# Substitutions in an antibody Fv against a CdiA-CT RNase A domain protein

The target is a bacterial CdiA-CT RNase A domain-containing protein from Blastochloris viridis, and the sequence used may be a single domain of it. The binder is an antibody Fv.

Target sequence: MKDAFQAVWAANRQLSTVLEADYPPDTPIRWQTRTGGPIYEGRVVENCYGDRIVVRNSRTGRVYPIYASWIVS

Starting design: VH: QVQLVQSGAEVRKPGASTKVSCKASGYTSTDSYFHWVRQAPGQGLEWMGIINFGSGLTTYAQKLQGRVTMTRDTSTSTVYMELSSLRSEDTAVYYCARMEGSSSSYIGAIMYWGQGTLVTVSS VL: QSVLTQPSSVSGTPGQRVTISCSGSSSDLDFVEVNWYQQLPGTAPKLLIYGNNKRPSGVPDRFSGSKSGTSASLAISGLQSEDEADYYCAAIDISVDEDVFGGGTKLTVL

A model of the two together, with the target as the first chain:
């Protein structure tokens, strides 16, 4: 139980490190919330916890977190 | 102080269109965002869409896609919402509202609301 | 699309504390911010709380907001007769980039 909890914590830290390196603030970013759906565009505002990243949507100016799994190239 | 003044009440027949205007007092920054929200009699608030005043880019509620068009005129600080193929269930008060857009790291703070425009759709 | 559920009505007596709940149908409410709007009878909505718990200038500190998990709450302490209004929670549905309003709660001051 303790080892499984520690493993999850380590994976989240590693993901956060990768996201901070590849998507620092003001980096252009694109995302898609479903296959075949619209592609959203914006800029990174800040990196948060684990698999999340805060973006500003360029079309609407709205700021919200997205899942890292939504990021597209 | 920002003030949003909307056009007057309208009566329309089913199948017609309506276009509501919303004029902002003074200068409107190109990083400003305007929402349209409607409220049928005795009902709650329903979000219709948002327009970026600077770019003119829009996002519409999927439920209204194909019937709603939002535009703006930068020279007069005015935004417009047009709803076509009107039905009786489109009878509502239509609000324009301005979102704080400058430098905010959070979303959805709609600070300024127009007085509302009643659109009545009756046969 | 996400649904924000509010009780249809709540009531209280002057001086009491009342709360209005707002719960999401999905886990997305857990990490998006919730705003609250007050609509006095016959008027346009007014921003009451933004960013879960922040008050714009001119809103008394007896209004407070909170969010925990998929649930948000508006609290009104020291209830006054002028608080009688409809209250709406709102959040963005980030899956479709649309704003969603709760169904609204009528507050009656007895």
């Amino acid at each position: 139980m303790k080892d499984a909890f520690q493993a999850v914590w380590a994976a989240n830290r590693q993901l956060s490190t990768v996201l901070e390196a590849d998507y620092p603030p003001d980096t252009p970013i694109r995302w898609q919330t479903r296959t075949g759906g619209p592609i959203y565009e914006g800029r990174v505002v800040e990196n948060c916890y684990g698999d999340r990243i805060v973006v500003r949507n360029s079309r609407t100016g709205r700021v919200y977190p997205i899942y890292a799994s939504w990021i597209v190239s | 102080q920002v003030q949003l003044v909307q056009s007057g009440a309208e009566v329309r027949k089913p199948g017609a269109s309506t276009k509501v205007s919303c004029k902002a007092s003074g200068y409107t920054s190109t990083d400003s965002y305007f929402h349209w929200v409607r409220q049928a009699p005795g009902q709650g608030l329903e979000w219709m869409g948002i327009i970026n005043f600077g770019s003119g880019l829009t996002t519409y509620a999927q439920k209204l896609q194909g019937r709603v068009t939002m535009t703006r005129d930068t020279s007069t600080s005015t935004v417009y919402m047009e709803l076509s193929s009107l039905r009786s269930e489109d009878t509502a008060v239509y609000y324009c509202a301005r979102m704080e857009g400058s430098s905010s790291s959070y979303i959805g703070a709609i600070m300024y609301w127009g007085q509302g425009t009643l659109v009545t759709v009756s046969s | 699309q996400s649904v924000l559920t509010q009780p249809s009505s709540v009531s209280g007596t002057p001086g009491q504390r009342v709360t209005i709940s707002c719960s999401g149908s999905s886990s997305d409410l857990d990490f998006v911010e919730v705003n609250w709007y007050q609509q006095l009878p016959g008027t346009a909505p007014k921003l009451l709380i933004y960013g879960n718990n922040k008050r714009p200038s001119g809103v008394p500190d007896r209004f407070s907001g909170s969010k925990s998990g998929t649930s948000a709450s508006l609290a009104i302490s020291g209830l006054q007769s002028e608080d009688e209004a409809d209250y709406y929670c709102a959040a963005i549905d980030i899956s479709v980039d649309e704003d969603v309003f709760g169904g609204g709660t009528k507050l009656t001051v007895l």

The site is built mainly from the target's strand residues Y40, R52, R56, N57 and G61 to P65, together with Y67, loop residues T33 and S58 to T60, and W70 in a helix. Binder residues carry the prefix H: for the heavy chain or L: for the light chain, and unprefixed residues belong to the target. Numbering runs sequentially along each chain and follows no antibody scheme.

At the start, the heavy chain covers R59 to V63, CDR-L1 rests on R52, P65 and Y67, and CDR-L3 reaches T33, Y40, N57, R62, Y64 and W70. Each round modifies the parent, the best design up to that point, and is compared with it. All structures and binding outcomes here are computed, and none rests on a measured affinity.

## Round 1: H:Y33->F/H:G101->R/L:I94->L

With H:Y33->F/H:G101->R/L:I94->L, predicted affinity falls, and the starting design remains the parent. H:F33 in CDR-H1 still lies against T60 and G61, and L:L94 in CDR-L3 still meets Y64 and W70. In CDR-H3, H:G101 grazes R56, whereas the arginine finds no stable partner and may be repelled by that like charge.

Elsewhere, H:Y106 gains contact with V54 and L:F31 with W70, but L:D97 loses its hydrogen bond to Y64. The decline cannot be assigned to any one substitution.

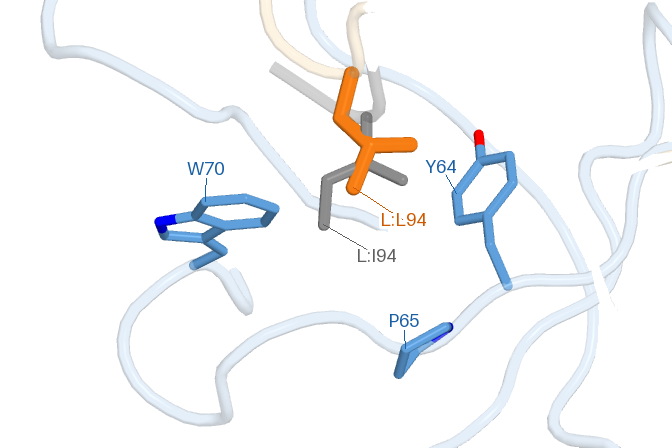
L:I94->L beside target Y64, P65 and W70, with the old side chain in gray, the new one in orange and target residues in blue. The close-ups each come from a single predicted structure, whose polar contacts are dashed; the description keeps to bonds found in a majority of the models.

## Round 2: H:T59->G

H:T59->G leaves predicted affinity about the same and is not kept. This CDR-H2 threonine only brushes R59 and T60, and glycine retains a faint contact with T60. L:D97 gains a hydrogen bond to T60 and packing on T60 and Y64, but leaves Y40, while H:M99 comes away from R62. The threonine side chain appears to contribute little.

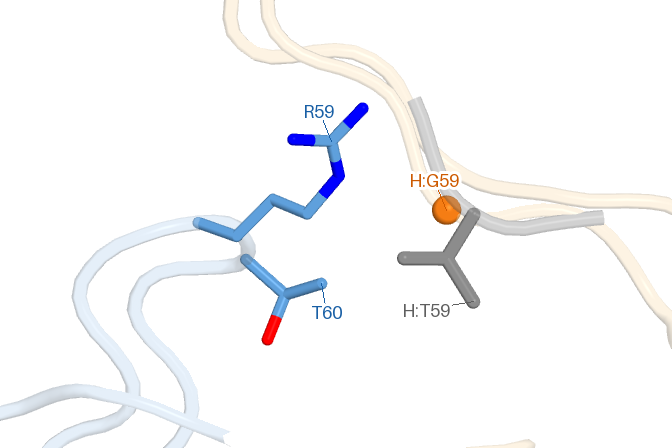
H:T59->G with target R59 and T60.

## Round 3: L:D30->Y

Predicted affinity holds level after L:D30->Y, so the parent stands. The CDR-L1 aspartate is only marginally in touch with R52, and the tyrosine makes no lasting target contact. Neighboring L:F31 loses its packing on Y67 without evident cost. An aromatic ring probably adds little where it has no surface to lie against.

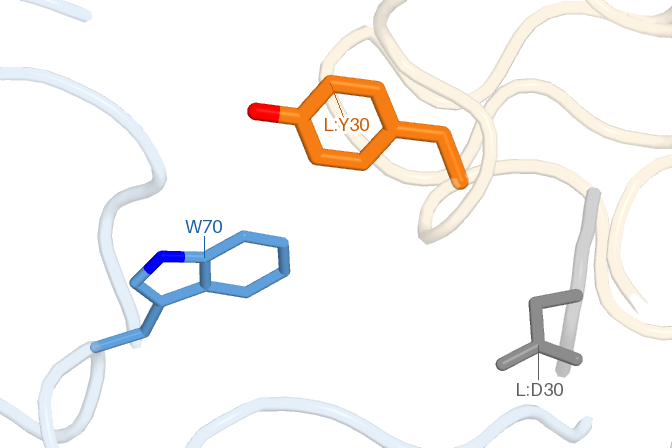
L:D30->Y with target W70, the old binder laid onto the new pose.

## Round 4: H:I107->M

H:I107->M makes no real difference to predicted affinity and is dropped. Isoleucine in CDR-H3 packs against V63, while the more flexible methionine merely skims R62 and V63. That this looser fit is tolerated suggests a minor role for the contact.

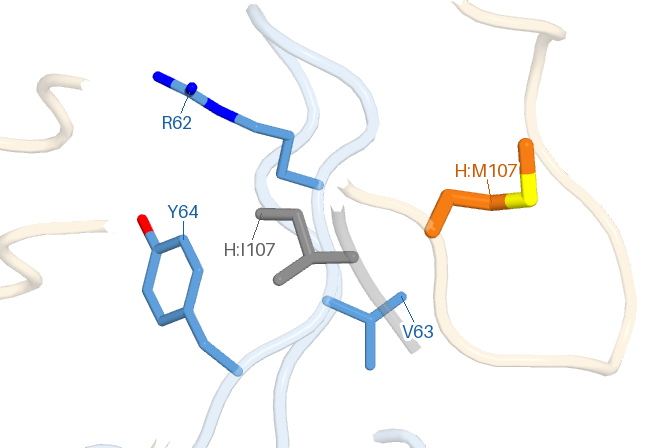
H:I107->M near target R62, V63 and Y64.

## Round 5: H:N52->D/H:I107->N/L:D97->W

For H:N52->D/H:I107->N/L:D97->W, predicted affinity falls sharply, and the set is discarded. The complex cannot be modelled reliably, so only the parent's contacts can be interpreted. There, H:N52 in CDR-H2 is at the fringe of S58 and R59, and H:I107 rests on V63.

L:D97 in CDR-L3 does much more: it packs on Y40, hydrogen-bonds to N57 and Y64, and holds R62 through both a backbone hydrogen bond and a salt bridge. Replacing its carboxylate with a bulky indole is the likeliest cause, although this round does not isolate it.

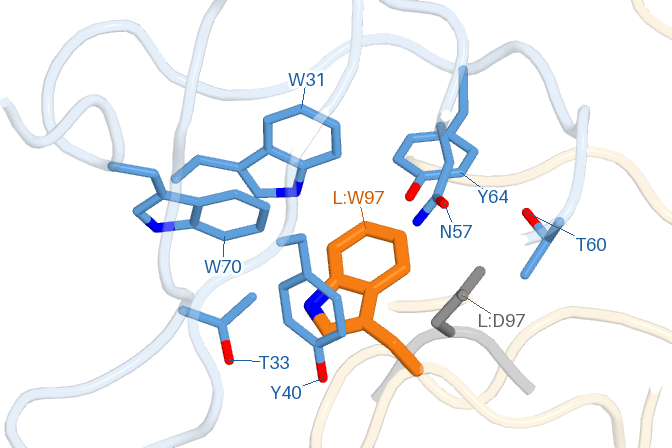
L:D97->W among target W31, T33, Y40, N57, T60, Y64 and W70.

## Round 6: H:S103->G

After H:S103->G, predicted affinity is essentially unchanged, and the parent is retained. Neither serine nor glycine at this CDR-H3 position contacts the target consistently. Any added loop flexibility has no visible effect.

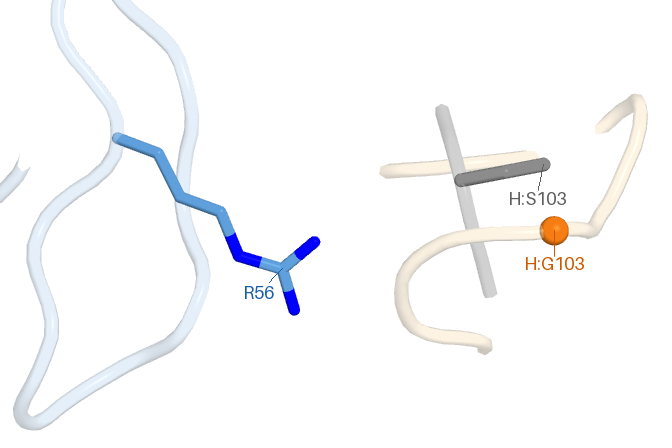
H:S103->G with target R56.

## Round 7: H:L57->D

H:L57->D gives about the same predicted affinity as the parent and is not adopted. The CDR-H2 leucine packs against R59, and aspartate keeps that contact while adding a salt bridge. The charges are complementary, but the ion pair may only repay the cost of removing water from both groups and giving up a hydrophobic side chain.

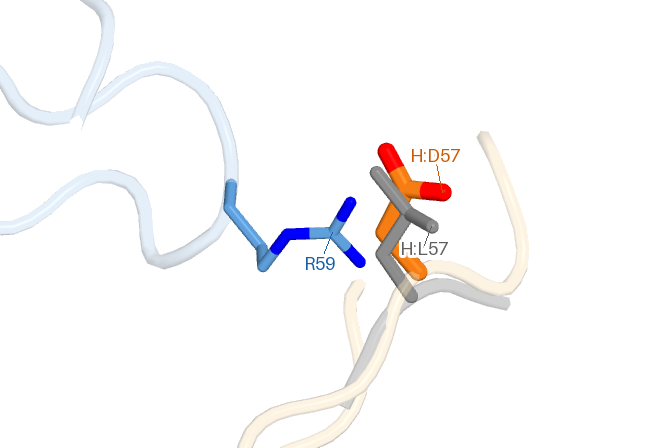
H:L57->D beside target R59.

## Round 8: L:S27->I/L:I92->L/L:D97->H

Predicted affinity falls with L:S27->I/L:I92->L/L:D97->H, and the parent stays. The model gives no trustworthy placement for this variant. In the parent, L:S27 in CDR-L1 has no stable target contact, and L:I92 in CDR-L3 packs on R62 and Y64. Histidine at L:97 lacks the negative charge that pairs with R62, which plausibly explains the loss, though the other substitutions may share in it.

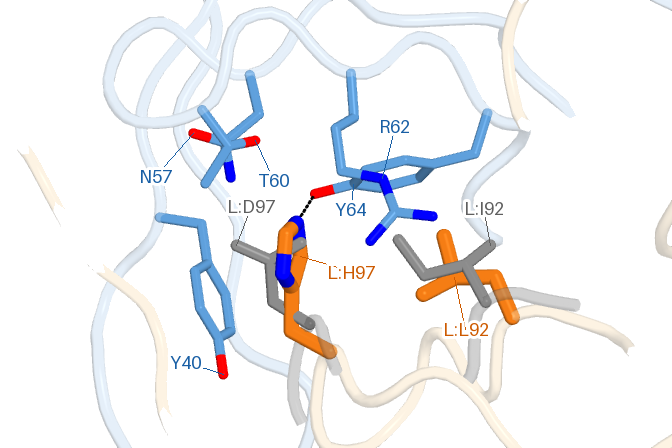
L:D97->H and L:I92->L with target Y40, N57, T60, R62 and Y64.

## Round 9: L:D97->W

On its own, L:D97->W makes predicted affinity fall steeply, and it is rejected. Again no dependable pose emerges. This substitution is therefore sufficient for a loss like that of round 5. Tryptophan cannot form the salt bridge to R62 and is probably too large for the space among N57, R62 and Y64. Together with the histidine variant, it points to a need for a small, acidic side chain.

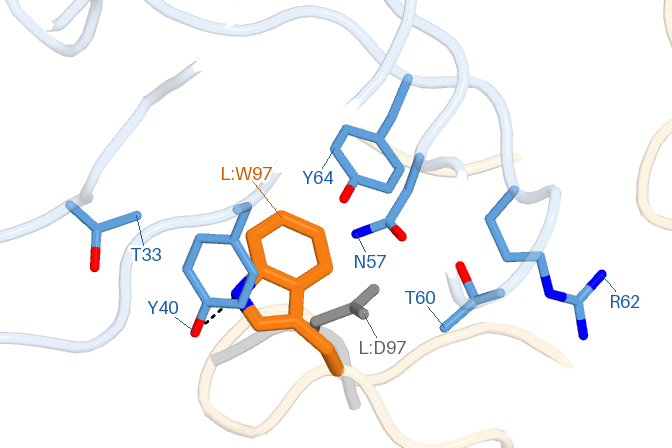
L:D97->W surrounded by target T33, Y40, N57, T60, R62 and Y64.

## Round 10: H:Y33->W

H:Y33->W causes predicted affinity to fall and is not carried forward. Tyrosine lies against T60 and G61, as does phenylalanine in round 1, but the tryptophan variant has no reliable pose. A single ring can approach the backbone closely at a glycine, and the wider indole may not fit the same space.

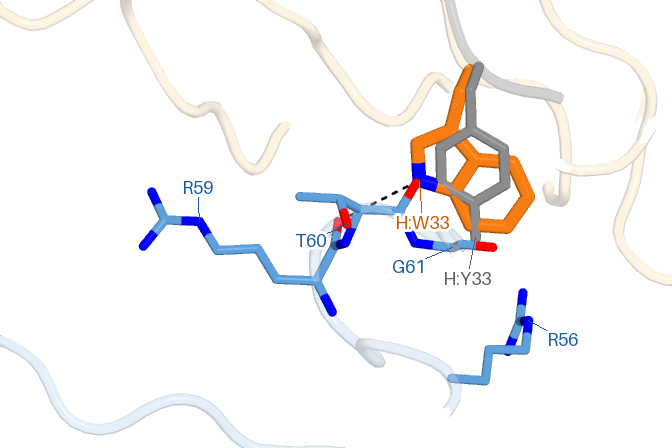
H:Y33->W near target R56, R59, T60 and G61.

## Round 11: L:S95->R

With L:S95->R, predicted affinity rises sharply, and this variant becomes the parent. Serine at this CDR-L3 position makes a backbone hydrogen bond to T33. Arginine preserves it and also packs against W70. L:D97 meanwhile gains a hydrogen bond and packing with T60 and loses its contact with Y40.

Arginine can lay its long side chain and positive guanidinium group over an indole ring, which may account for the gain. A similar shift of L:D97 brings no benefit in round 2, so the W70 contact is the more likely explanation.

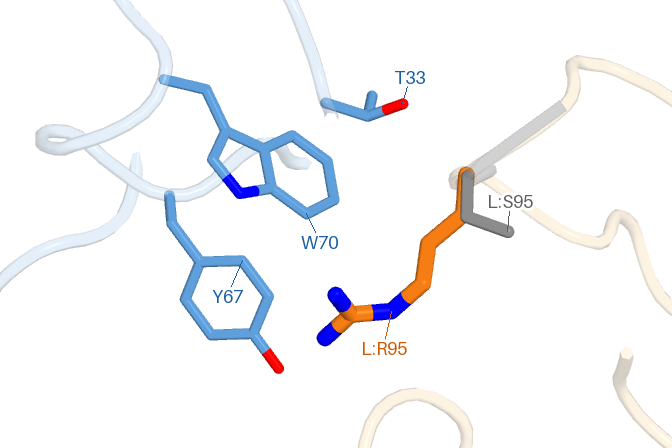
L:S95->R with target T33, Y67 and W70.

## Round 12: H:S102->W/H:I107->N/L:E98->K

H:S102->W/H:I107->N/L:E98->K leaves predicted affinity near that of the new parent and is set aside. In CDR-H3, tryptophan packs on R56, which H:S102 only grazes. H:107 is in slight contact with V63 before and after, as is L:98 in CDR-L3 with R62 despite the charge reversal. These positions seem peripheral, although opposing effects could cancel.

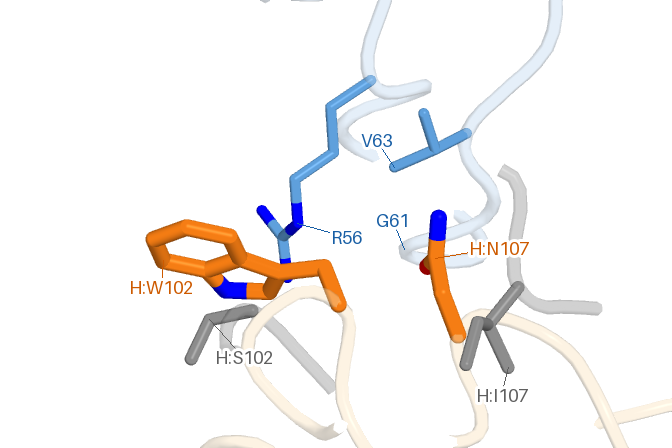
H:S102->W and H:I107->N with target R56, G61 and V63.

## Round 13: H:G108->Y

Predicted affinity neither rises nor falls appreciably with H:G108->Y, and the parent is unchanged. The CDR-H3 glycine has no steady partner on the target, and tyrosine just reaches V63. H:M99 gains packing on G61. The ring is accommodated but apparently buries too little surface to help.

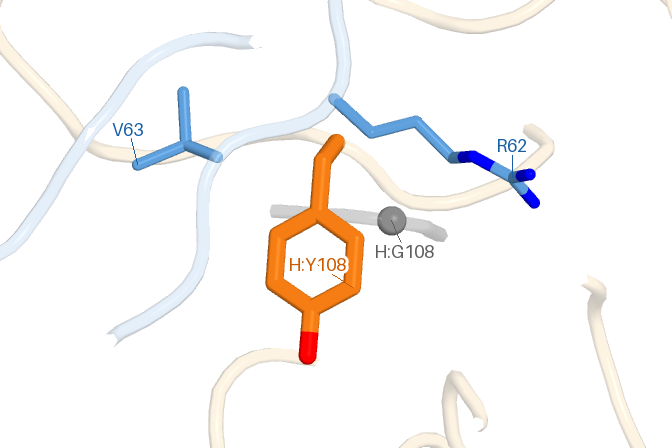
H:G108->Y near target R62 and V63.

## Round 14: H:L57->D/L:F31->Y/L:I92->V

The combination H:L57->D/L:F31->Y/L:I92->V makes predicted affinity rise, and all three substitutions pass into the parent. H:D57 again adds a salt bridge to its packing on R59. In CDR-L1, L:Y31 keeps the phenylalanine's contacts with R52 and P65 but not Y67. The smaller L:V92 still packs on R62 and Y64. Elsewhere, L:V32 settles against P65 and H:M99 loses contact with R62.

H:L57->D alone is neutral on the earlier parent, so the gain may come from the light chain or from the substitutions acting together. The contacts do not settle which.

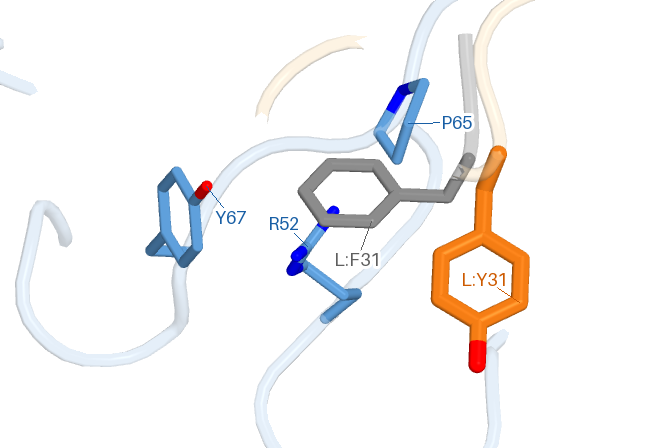
L:F31->Y beside target R52, P65 and Y67.

## Round 15: H:D31->P/L:V32->S/L:R95->F

Under H:D31->P/L:V32->S/L:R95->F, predicted affinity falls by a wide margin, and the round 14 parent stands. In that parent, H:D31 in CDR-H1 forms a salt bridge with R56 and L:V32 packs on P65. Proline and serine lose these contacts. L:D28 also loses its hydrogen bond and packing with Y67, while H:M99 returns to R62.

L:F95 keeps both the backbone bond to T33 and the packing on W70, though without arginine's charge. The lost CDR-H1 and CDR-L1 contacts could explain the decline, but no substitution is tested separately.

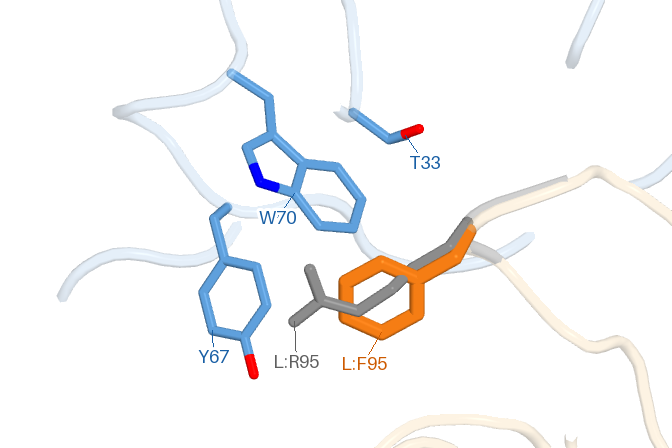
L:R95->F with target T33, Y67 and W70.

## Round 16: H:Y33->F/L:D30->R/L:V96->I

H:Y33->F/L:D30->R/L:V96->I has little effect on predicted affinity and is not kept. In this parent H:Y33 hydrogen-bonds to R56, and phenylalanine gives up that bond while staying on T60 and G61. L:R30 loses the aspartate's faint contact with R52, and L:I96 in CDR-L3 brushes Y40 just as valine does. L:Y31 shifts from P65 to Y67, and L:V32 also leaves P65. The exact CDR-L1 packing thus appears adjustable.

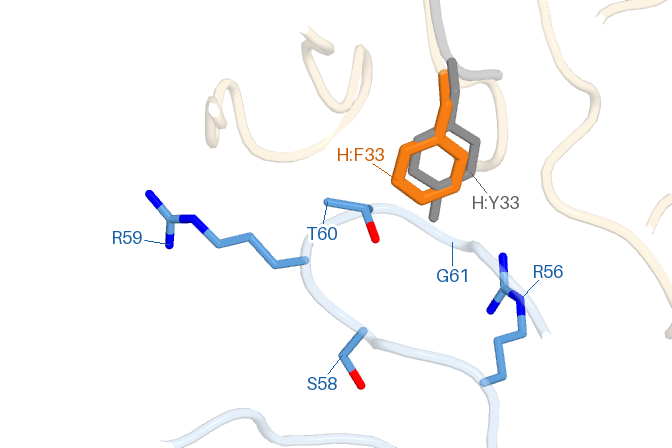
H:Y33->F with target R56, S58, R59, T60 and G61.

## Round 17: H:Y33->F/H:N52->S/H:I107->Y

Predicted affinity stays about level with H:Y33->F/H:N52->S/H:I107->Y, so the parent is retained. H:F33 again keeps the packing on T60 and G61 without the bond to R56. H:S52 grazes only R59, where asparagine also reaches S58, and H:Y107 packs on V63 as isoleucine does. The repeated tolerance of H:F33 suggests that the ring matters more than the hydroxyl, and that the loss in round 1 may lie with the accompanying substitutions.

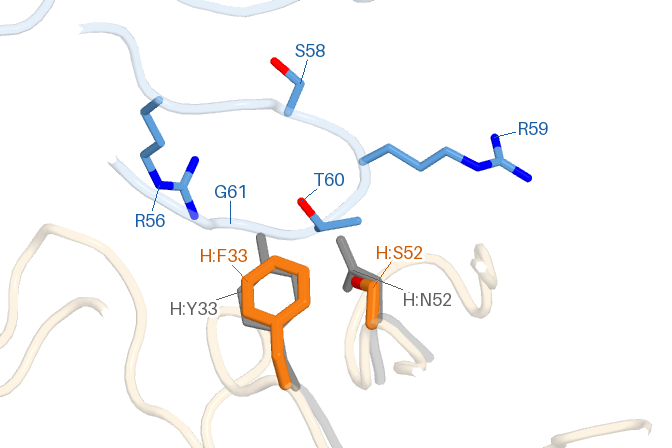
H:Y33->F and H:N52->S near target R56, S58, R59, T60 and G61.

## The best design

The best design is that of round 14, carrying H:L57->D/L:F31->Y/L:I92->V/L:S95->R. Its predicted affinity is far above that of the start, and its interface is modelled with confidence.

Final design: VH: QVQLVQSGAEVRKPGASTKVSCKASGYTSTDSYFHWVRQAPGQGLEWMGIINFGSGDTTYAQKLQGRVTMTRDTSTSTVYMELSSLRSEDTAVYYCARMEGSSSSYIGAIMYWGQGTLVTVSS VL: QSVLTQPSSVSGTPGQRVTISCSGSSSDLDYVEVNWYQQLPGTAPKLLIYGNNKRPSGVPDRFSGSKSGTSASLAISGLQSEDEADYYCAAVDIRVDEDVFGGGTKLTVL

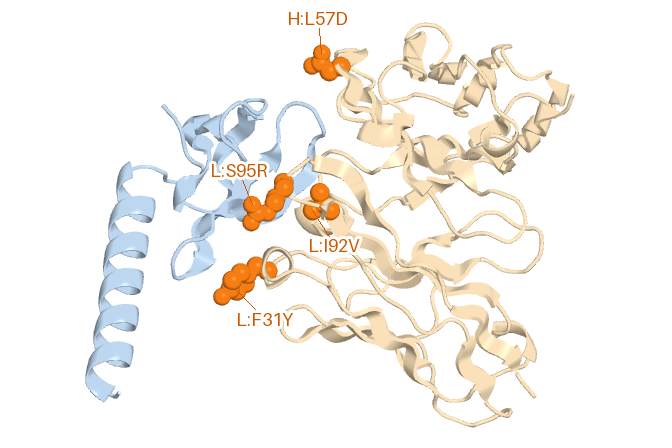
The whole final complex, with the target in pale blue, the binder in pale orange and side chains that differ from the start as orange spheres.

## What the predictions favor at this site

The predictions favor an interface centered on CDR-L3. Aspartate at L:97 bonds to N57, T60, R62 and Y64, with L:D99 also pairing with R62. Arginine at L:95 reaches W70 and gives the only gain traced to a single substitution. Aliphatic side chains at L:92 and L:94 cover R62, Y64 and W70.

Around this core, the favored design has a single aromatic ring at H:33 over T60 and G61, supported by H:I50 on T60, and another ring at L:31 against R52 and P65. H:D31 and H:D57 meet R56 and R59, and L:D28 and L:V32 meet Y67 and P65, although none of these shows an individual benefit. Changes at H:59, H:103, H:107, H:108 and L:30 make little difference.

The predictions argue against tryptophan at L:97 or H:33, against giving up the L:97 carboxylate, and against replacing H:D31, L:V32 and L:R95 together. An added salt bridge or peripheral aromatic contact does not by itself ensure higher predicted affinity.